The starting design is a 65-residue minibinder that lays two helices against a largely helical surface of an MI domain-containing protein from rosids.

Target: MAKGFSRVDQDAFKGGSDRIGGDLPRYKKDTVTIIQEYFLSDDILELIRSLENLGSLEYNSVFLKKLITLAMDRKNKEKEMASVLLSALHMEMFSTEDFINGFIMLLEST

Starting design: SLKQRKLDALTDELIALLRGMNRLLNAADEEEDGEERERLKAQHIAQFDADVKSVMAQVRAVQAQ

This is the structural model for those sequences.
């Protein structure tokens, strides 16, 4: 993304633009699929690649909340896989602010 | 920076709190009495909530520095 300089505000004509921030329902659906595949494969690198392909970095906190909530309903293996993945994402891809905001979102839903 | 390192350490603590809660939830599933099992799970979630709030207070204090 070339410094986000698609800054012409075109919200007055919805059919003329595809807003990055406007695709949250699809992001939520795709991340459930990505997380479920991760629980089956235990493949962190493939998950990171899948997230990079989505290209929706403004939703990292949403991904974190979804991962944590899905893992709470899983058995010990997947719970540990989720914790390993959180640490890997913090090292490789997600900022500290993403984590802080993700845990804030988690507290608000519990 | 020192501020960023403190925030990184607090993030690691949040992950550790989550791992701890999940282990306690998993251990609670060994309880054969369903009512007691759900009571233990609720207790562990409540403790996690309190611990995360405590870490978040520390995060806010660091952010204000």
């Amino acid at each position: 993304m070339a410094k986000g300089f698609s800054r012409v505000d075109q919200d007055a004509f919805k059919g003329g633009s595809d807003r990055i921030g406007g695709d949250l329902p699809r992001y939520k659906k795709d991340t459930v699929t990505i997380i479920q595949e991760y629980f089956l494969s235990d493949d962190i690198l493939e998950l990171i690649r899948s997230l990079e392909n989505l290209g929706s970095l403004e939703y990292n906190s949403v991904f974190l909340k979804k991962l944590i909530t899905l893992a709470m309903d899983r058995k010990n293996k997947e719970k540990e896989m989720a914790s390993v993945l959180l640490s890997a994402l913090h090292m490789e891809m997600f900022s500290t602010e993403d984590f802080i905001n993700g845990f804030i979102m988690l507290l608000e839903s519990t | 920076s020192l501020k960023q390192r403190k925030l990184d350490a607090l993030t690691d603590e949040l992950i550790a709190l989550l791992r701890g809660m999940n282990r306690l939830l998993n251990a609670a599933d060994e309880e054969e009495d369903g009512e007691e099992r759900e009571r233990l799970k609720a207790q562990h979630i409540a403790q996690f909530d309190a611990d995360v709030k405590s870490v978040m207070a520390q995060v806010r204090a660091v952010q204000a520095q």

Nothing here has been assayed: the structures and all effects on binding are a model's predictions.

Binder helix 1 runs from the target's Thr96 and His90, past Phe99 and Phe103, to Met72 and Asn76. Helix 2 lies against the target's Met72 and its stretch from Ile100 to Leu107. Below, residues numbered up to 65 are the binder's, and higher numbers are the target's. Each round applies one or more swaps to the reference, meaning the best design so far, which is initially the starting design.

Q: Is predicted binding lower or higher after Ile15→Lys?

A: Much lower. Ile15, on helix 1, rests against the target's Leu86 and Phe99. Lysine keeps Phe99 and hydrogen-bonds to His90, but gives up Leu86. The Arg23 salt bridge to Glu80 and the Ile45 contact with Met72 also go. A new hydrogen bond seems poor compensation for losing a branched, nonpolar side chain here.

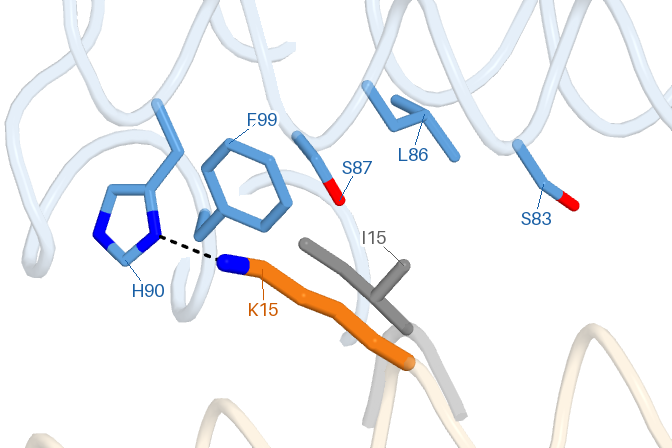
Ile15→Lys, with the old side chain gray, the new one orange, and target residues including Leu86, His90 and Phe99 blue. These views use one predicted model apiece and draw its polar contacts as dashes; some don't hold up in repeat predictions, and the text doesn't count them.

Q: Which direction does the modelled affinity move with Arg19→Asn and Val52→Met?

A: Downward. On helix 1, Asn19 hydrogen-bonds to the target's Ser83, where arginine packed. On helix 2, Met52 keeps valine's partners, Phe103 and Leu107. Some contacts appear elsewhere, but Ile15 leaves Leu86 and Arg23 loses its salt bridge to Glu80. Neither swap can be blamed alone.

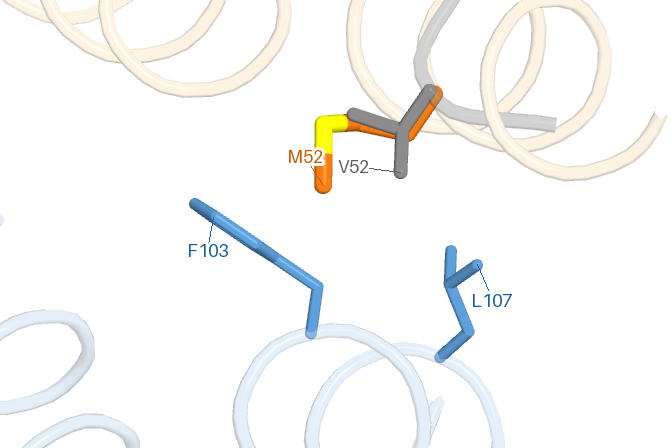
Val52→Met beside the target's Phe103 and Leu107.

Q: What's the verdict on Val52→Trp?

A: Unfavourable, with far weaker predicted binding. Tryptophan reaches Phe103 but not Leu107. Met21 and Ile45 both come away from the target's Met72, and Phe48 from Leu106. The large ring probably keeps the helices from settling onto the target.

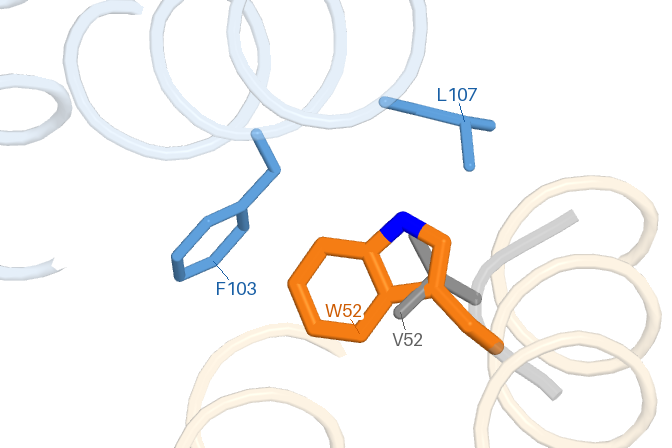
Val52→Trp with the target's Phe103 and Leu107.

Q: Is binding impaired by Asp8→Gln?

A: Yes, it is predicted to be. Asp8, early in helix 1, lies against the target's His90 and hydrogen-bonds to Thr96. Glutamine only grazes them, and the Arg23 salt bridge to Glu80 disappears. The shorter, negatively charged side chain may fit this polar spot better.

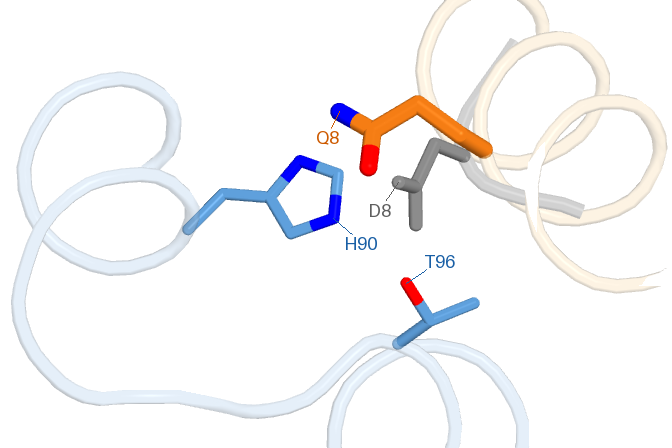
Asp8→Gln near the target's His90 and Thr96.

Q: Would ordering Asp8→Asn with Asn26→His give me a better binder than the reference?

A: No, one expected to be far worse. Asn8 retains the hydrogen bond to Thr96 but no longer leans on His90. At the other end of helix 1, His26 touches and hydrogen-bonds to the target's Asn76, as asparagine did. These modest changes do not explain so large a drop, and either swap could contribute.

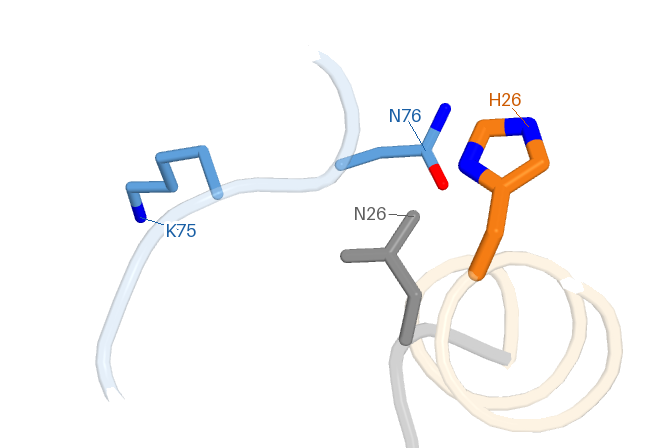
Asn26→His next to the target's Lys75 and Asn76.

Q: Is complex formation favoured or disfavoured by Gln4→Phe?

A: Neither; it is computed to be about the same, so the reference stands. The Gln4 hydrogen bond to Thr96 is lost, and phenylalanine finds no lasting partner. Asp8 shifts its own hydrogen bond from Thr96 to His90. The bond made by this tip of helix 1 appears dispensable.

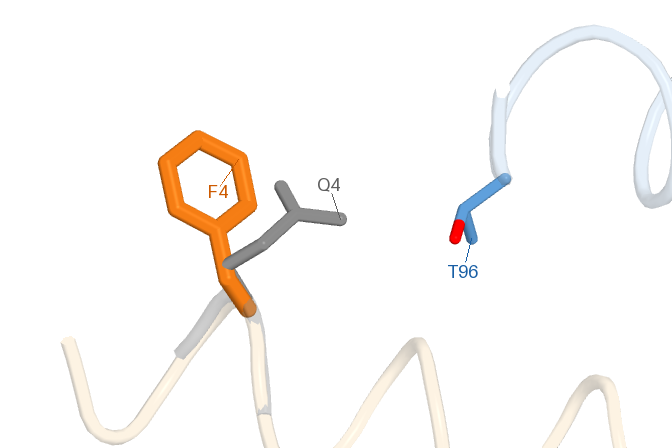
Gln4→Phe and the target's Thr96.

Q: Is binding lower or higher after Ile15→Ala?

A: Far lower, by prediction. Alanine holds neither Leu86 nor Phe99. Nearby Thr11 moves from His90 to Thr96 and Ile100, and Arg23 loses Glu80. Together with the lysine result, this suggests that position 15 needs enough nonpolar bulk to span Leu86 and Phe99.

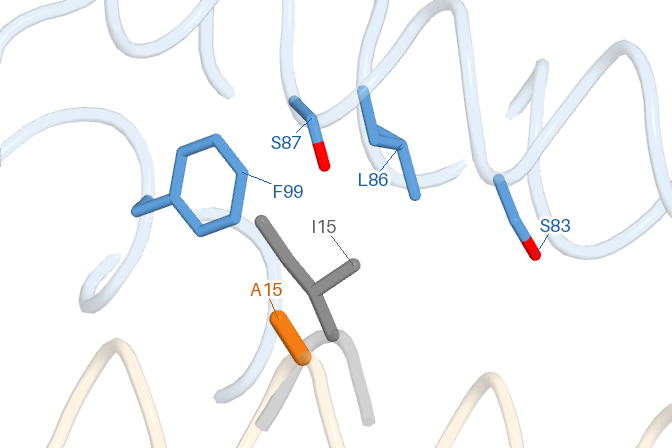
Ile15→Ala facing the target's Ser83, Leu86, Ser87 and Phe99.

Q: Which way does affinity move with Leu14→Val and Met21→Gly?

A: Steeply downward in the model. In the reference, these helix 1 residues cover the target's Phe103 and Met72, respectively. The variant cannot be placed reliably on the target, so its contacts are unknown. Both swaps remove nonpolar surface and introduce residues less suited to a helix, and either might be responsible.

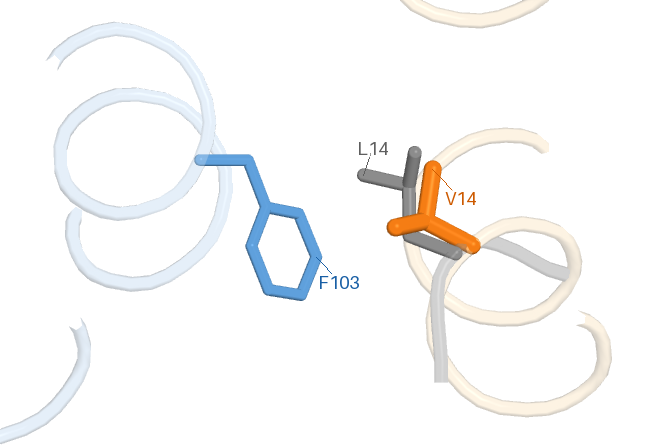
Leu14→Val by the target's Phe103.

Q: What's the verdict on Met21→Ser?

A: Unfavourable: predicted binding is much weaker. Serine does not maintain methionine's contact with the target's Met72. Phe48 picks up Met72, but Ile45 loses it and Ile15 loses Leu86. A small polar side chain likely leaves this greasy patch poorly covered.

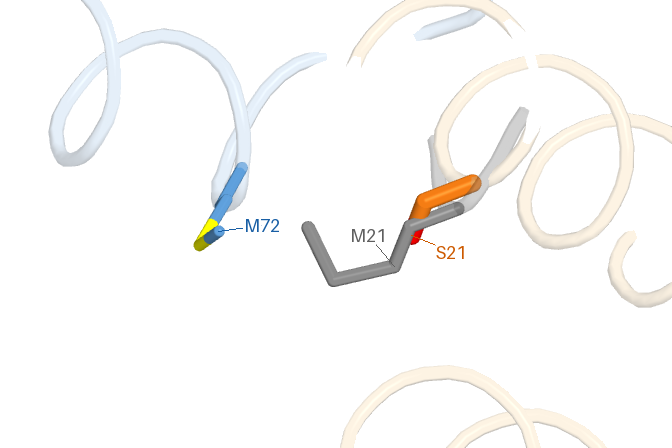
Met21→Ser opposite the target's Met72.

Q: Is binding impaired by Asn22→Ile with Phe48→Arg?

A: Yes, severely, according to the prediction. Ile22 on helix 1 keeps asparagine's contact with the target's Lys79. On helix 2, Phe48 sat against Leu106, whereas arginine has no stable partner. Ile15 also slips off Leu86. Trading an aromatic ring for a charge beside a leucine is a plausible cause, though the pair does not isolate it.

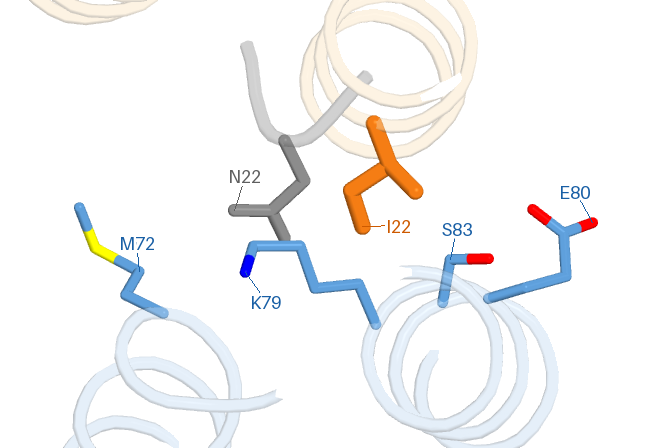
Asn22→Ile among the target's Met72, Lys79, Glu80 and Ser83.

Q: Would ordering Thr11→Val give me a better binder than I have now?

A: Yes, a better one by prediction, and it becomes the reference. Valine keeps threonine's contacts from helix 1 to His90 and Phe99, and adds Thr96. The two side chains have nearly the same shape, with a methyl replacing a hydroxyl, which probably suits the nonpolar face of Phe99.

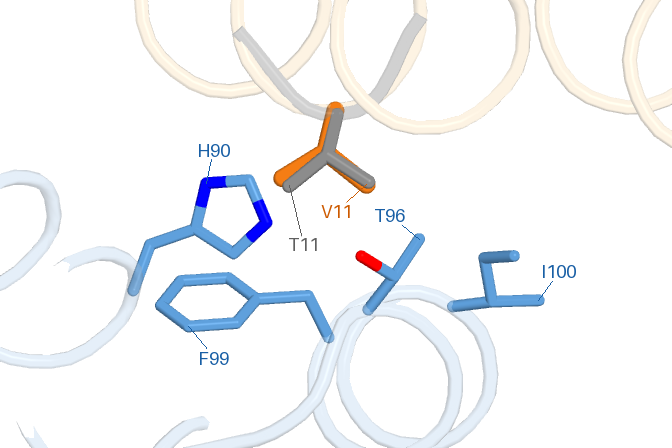
Thr11→Val amid the target's His90, Thr96, Phe99 and Ile100.

Q: Is complex formation favoured or disfavoured by Leu14→Lys?

A: Strongly disfavoured in the model, compared with the Val11 reference. Leucine lies against the target's Phe103, while the lysine variant has no trustworthy bound arrangement to inspect. The cost of burying a charge in this nonpolar region is a likely reason.

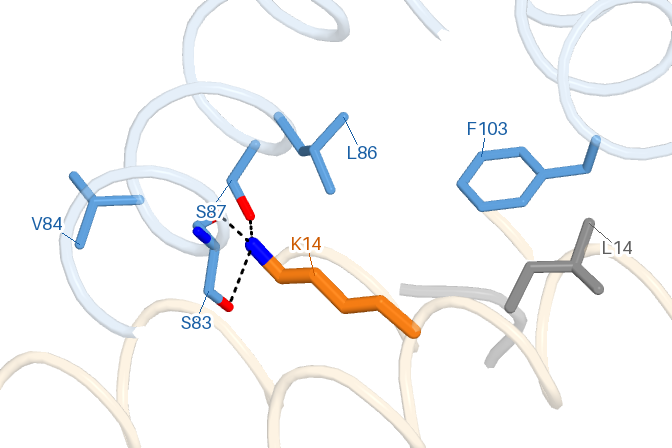
Leu14→Lys with target residues including Leu86 and Phe103.

Q: Is predicted binding lower or higher after Leu14→Arg?

A: Far lower. Replacing the leucine that meets Phe103 again leaves the binder's placement uncertain. Arginine can stack on aromatic rings, but the two results suggest that this site tolerates a long, positively charged side chain badly.

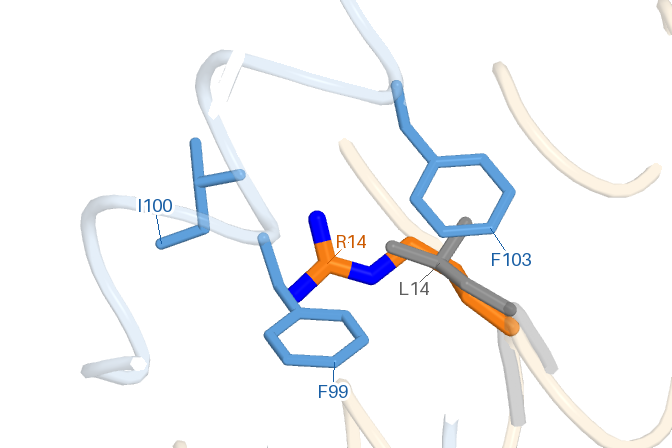
Leu14→Arg near the target's Phe99, Ile100 and Phe103.

Q: Which direction does affinity move with Ile15→Arg and Asn26→Gln?

A: Downward, as computed. Arg15 keeps Phe99 but touches Ser87 in place of Leu86. Gln26 stays against Asn76 and adds a hydrogen bond to its backbone. Two links present in the reference vanish: the Gln4 hydrogen bond to Thr96 and an Arg19 salt bridge to Glu80. Losing Leu86 echoes the other swaps at position 15, although the two effects cannot be separated here.

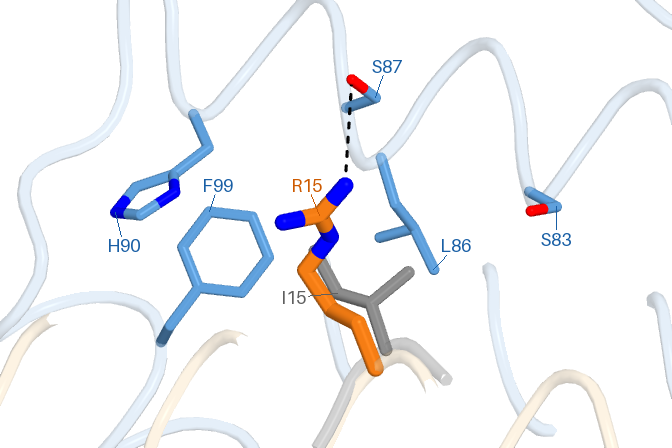
Ile15→Arg alongside target residues including Leu86, Ser87 and Phe99.

Q: What's the verdict on Asn26→Ser with Asp49→Ile?

A: Favourable: predicted binding improves, and both swaps join Val11 in the reference. Ser26 stays against Asn76 and makes a hydrogen bond to it that the previous reference lacks. On helix 2, Asp49 only brushed Leu107 and Thr110, whereas isoleucine settles against both. Extending the nonpolar face toward Leu107 makes chemical sense, but the gain may come from either swap or both.

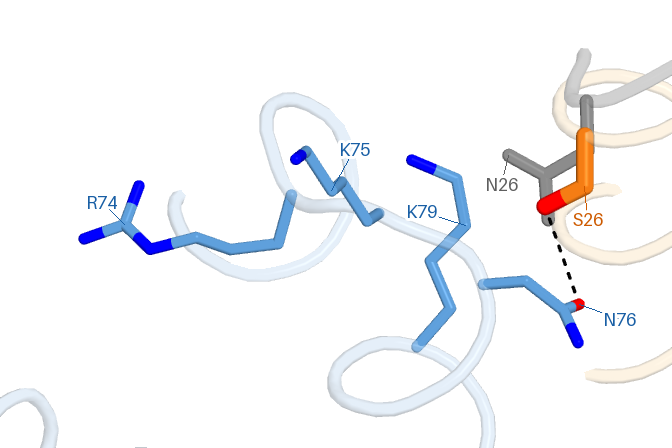
Asn26→Ser by the target's Arg74, Lys75, Asn76 and Lys79.

Q: Is binding impaired by Leu14→Met?

A: No, it is predicted to be roughly preserved, and the reference keeps leucine. Methionine maintains the contact with Phe103, and the binder's Met56 now touches that ring too. Unlike lysine and arginine, an uncharged side chain of about leucine's size seems to serve well here.

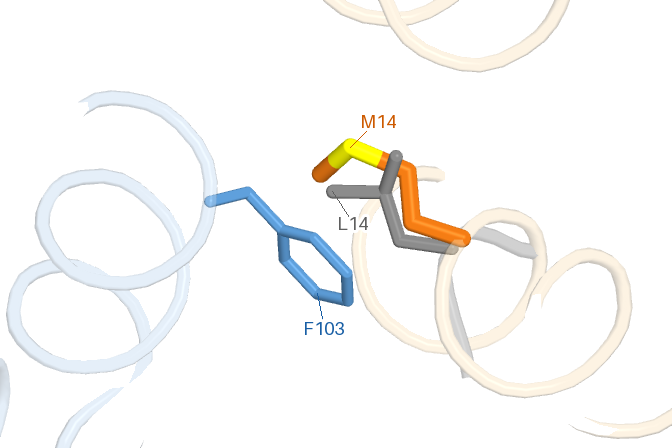
Leu14→Met against the target's Phe103.

The best design overall carries Thr11→Val, Asn26→Ser and Asp49→Ile. It is predicted to bind far better than the start, and its interface is modelled with confidence.

Final design: SLKQRKLDALVDELIALLRGMNRLLSAADEEEDGEERERLKAQHIAQFIADVKSVMAQVRAVQAQ

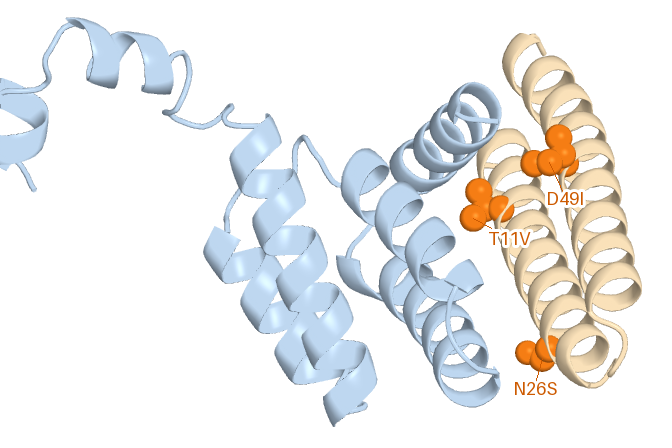
The whole final complex, with the target pale blue, the binder pale orange, and side chains that differ from the start as orange spheres.

The predictions favour a binder with a closely fitted nonpolar face. On helix 1, that means valine at 11 against the target's Phe99, leucine or methionine at 14 against Phe103, isoleucine at 15 across Leu86 and Phe99, and methionine at 21 against Met72. On helix 2, they favour a compact valine at 52 against Phe103 and Leu107. Phe48 against Leu106 and Ile49 against Leu107 also look useful, though that evidence comes from paired swaps.

At the polar ends, the predictions favour aspartate at 8 near the target's His90 and Thr96. Serine at 26 beside Asn76 does well in company with Ile49, and position 4 can give up its hydrogen bond. The changes to avoid are positive charge at 14 or 15 and possibly 48, small side chains at 15 or 21, and a bulky ring at 52. In these models, an added hydrogen bond does not make up for lost nonpolar packing.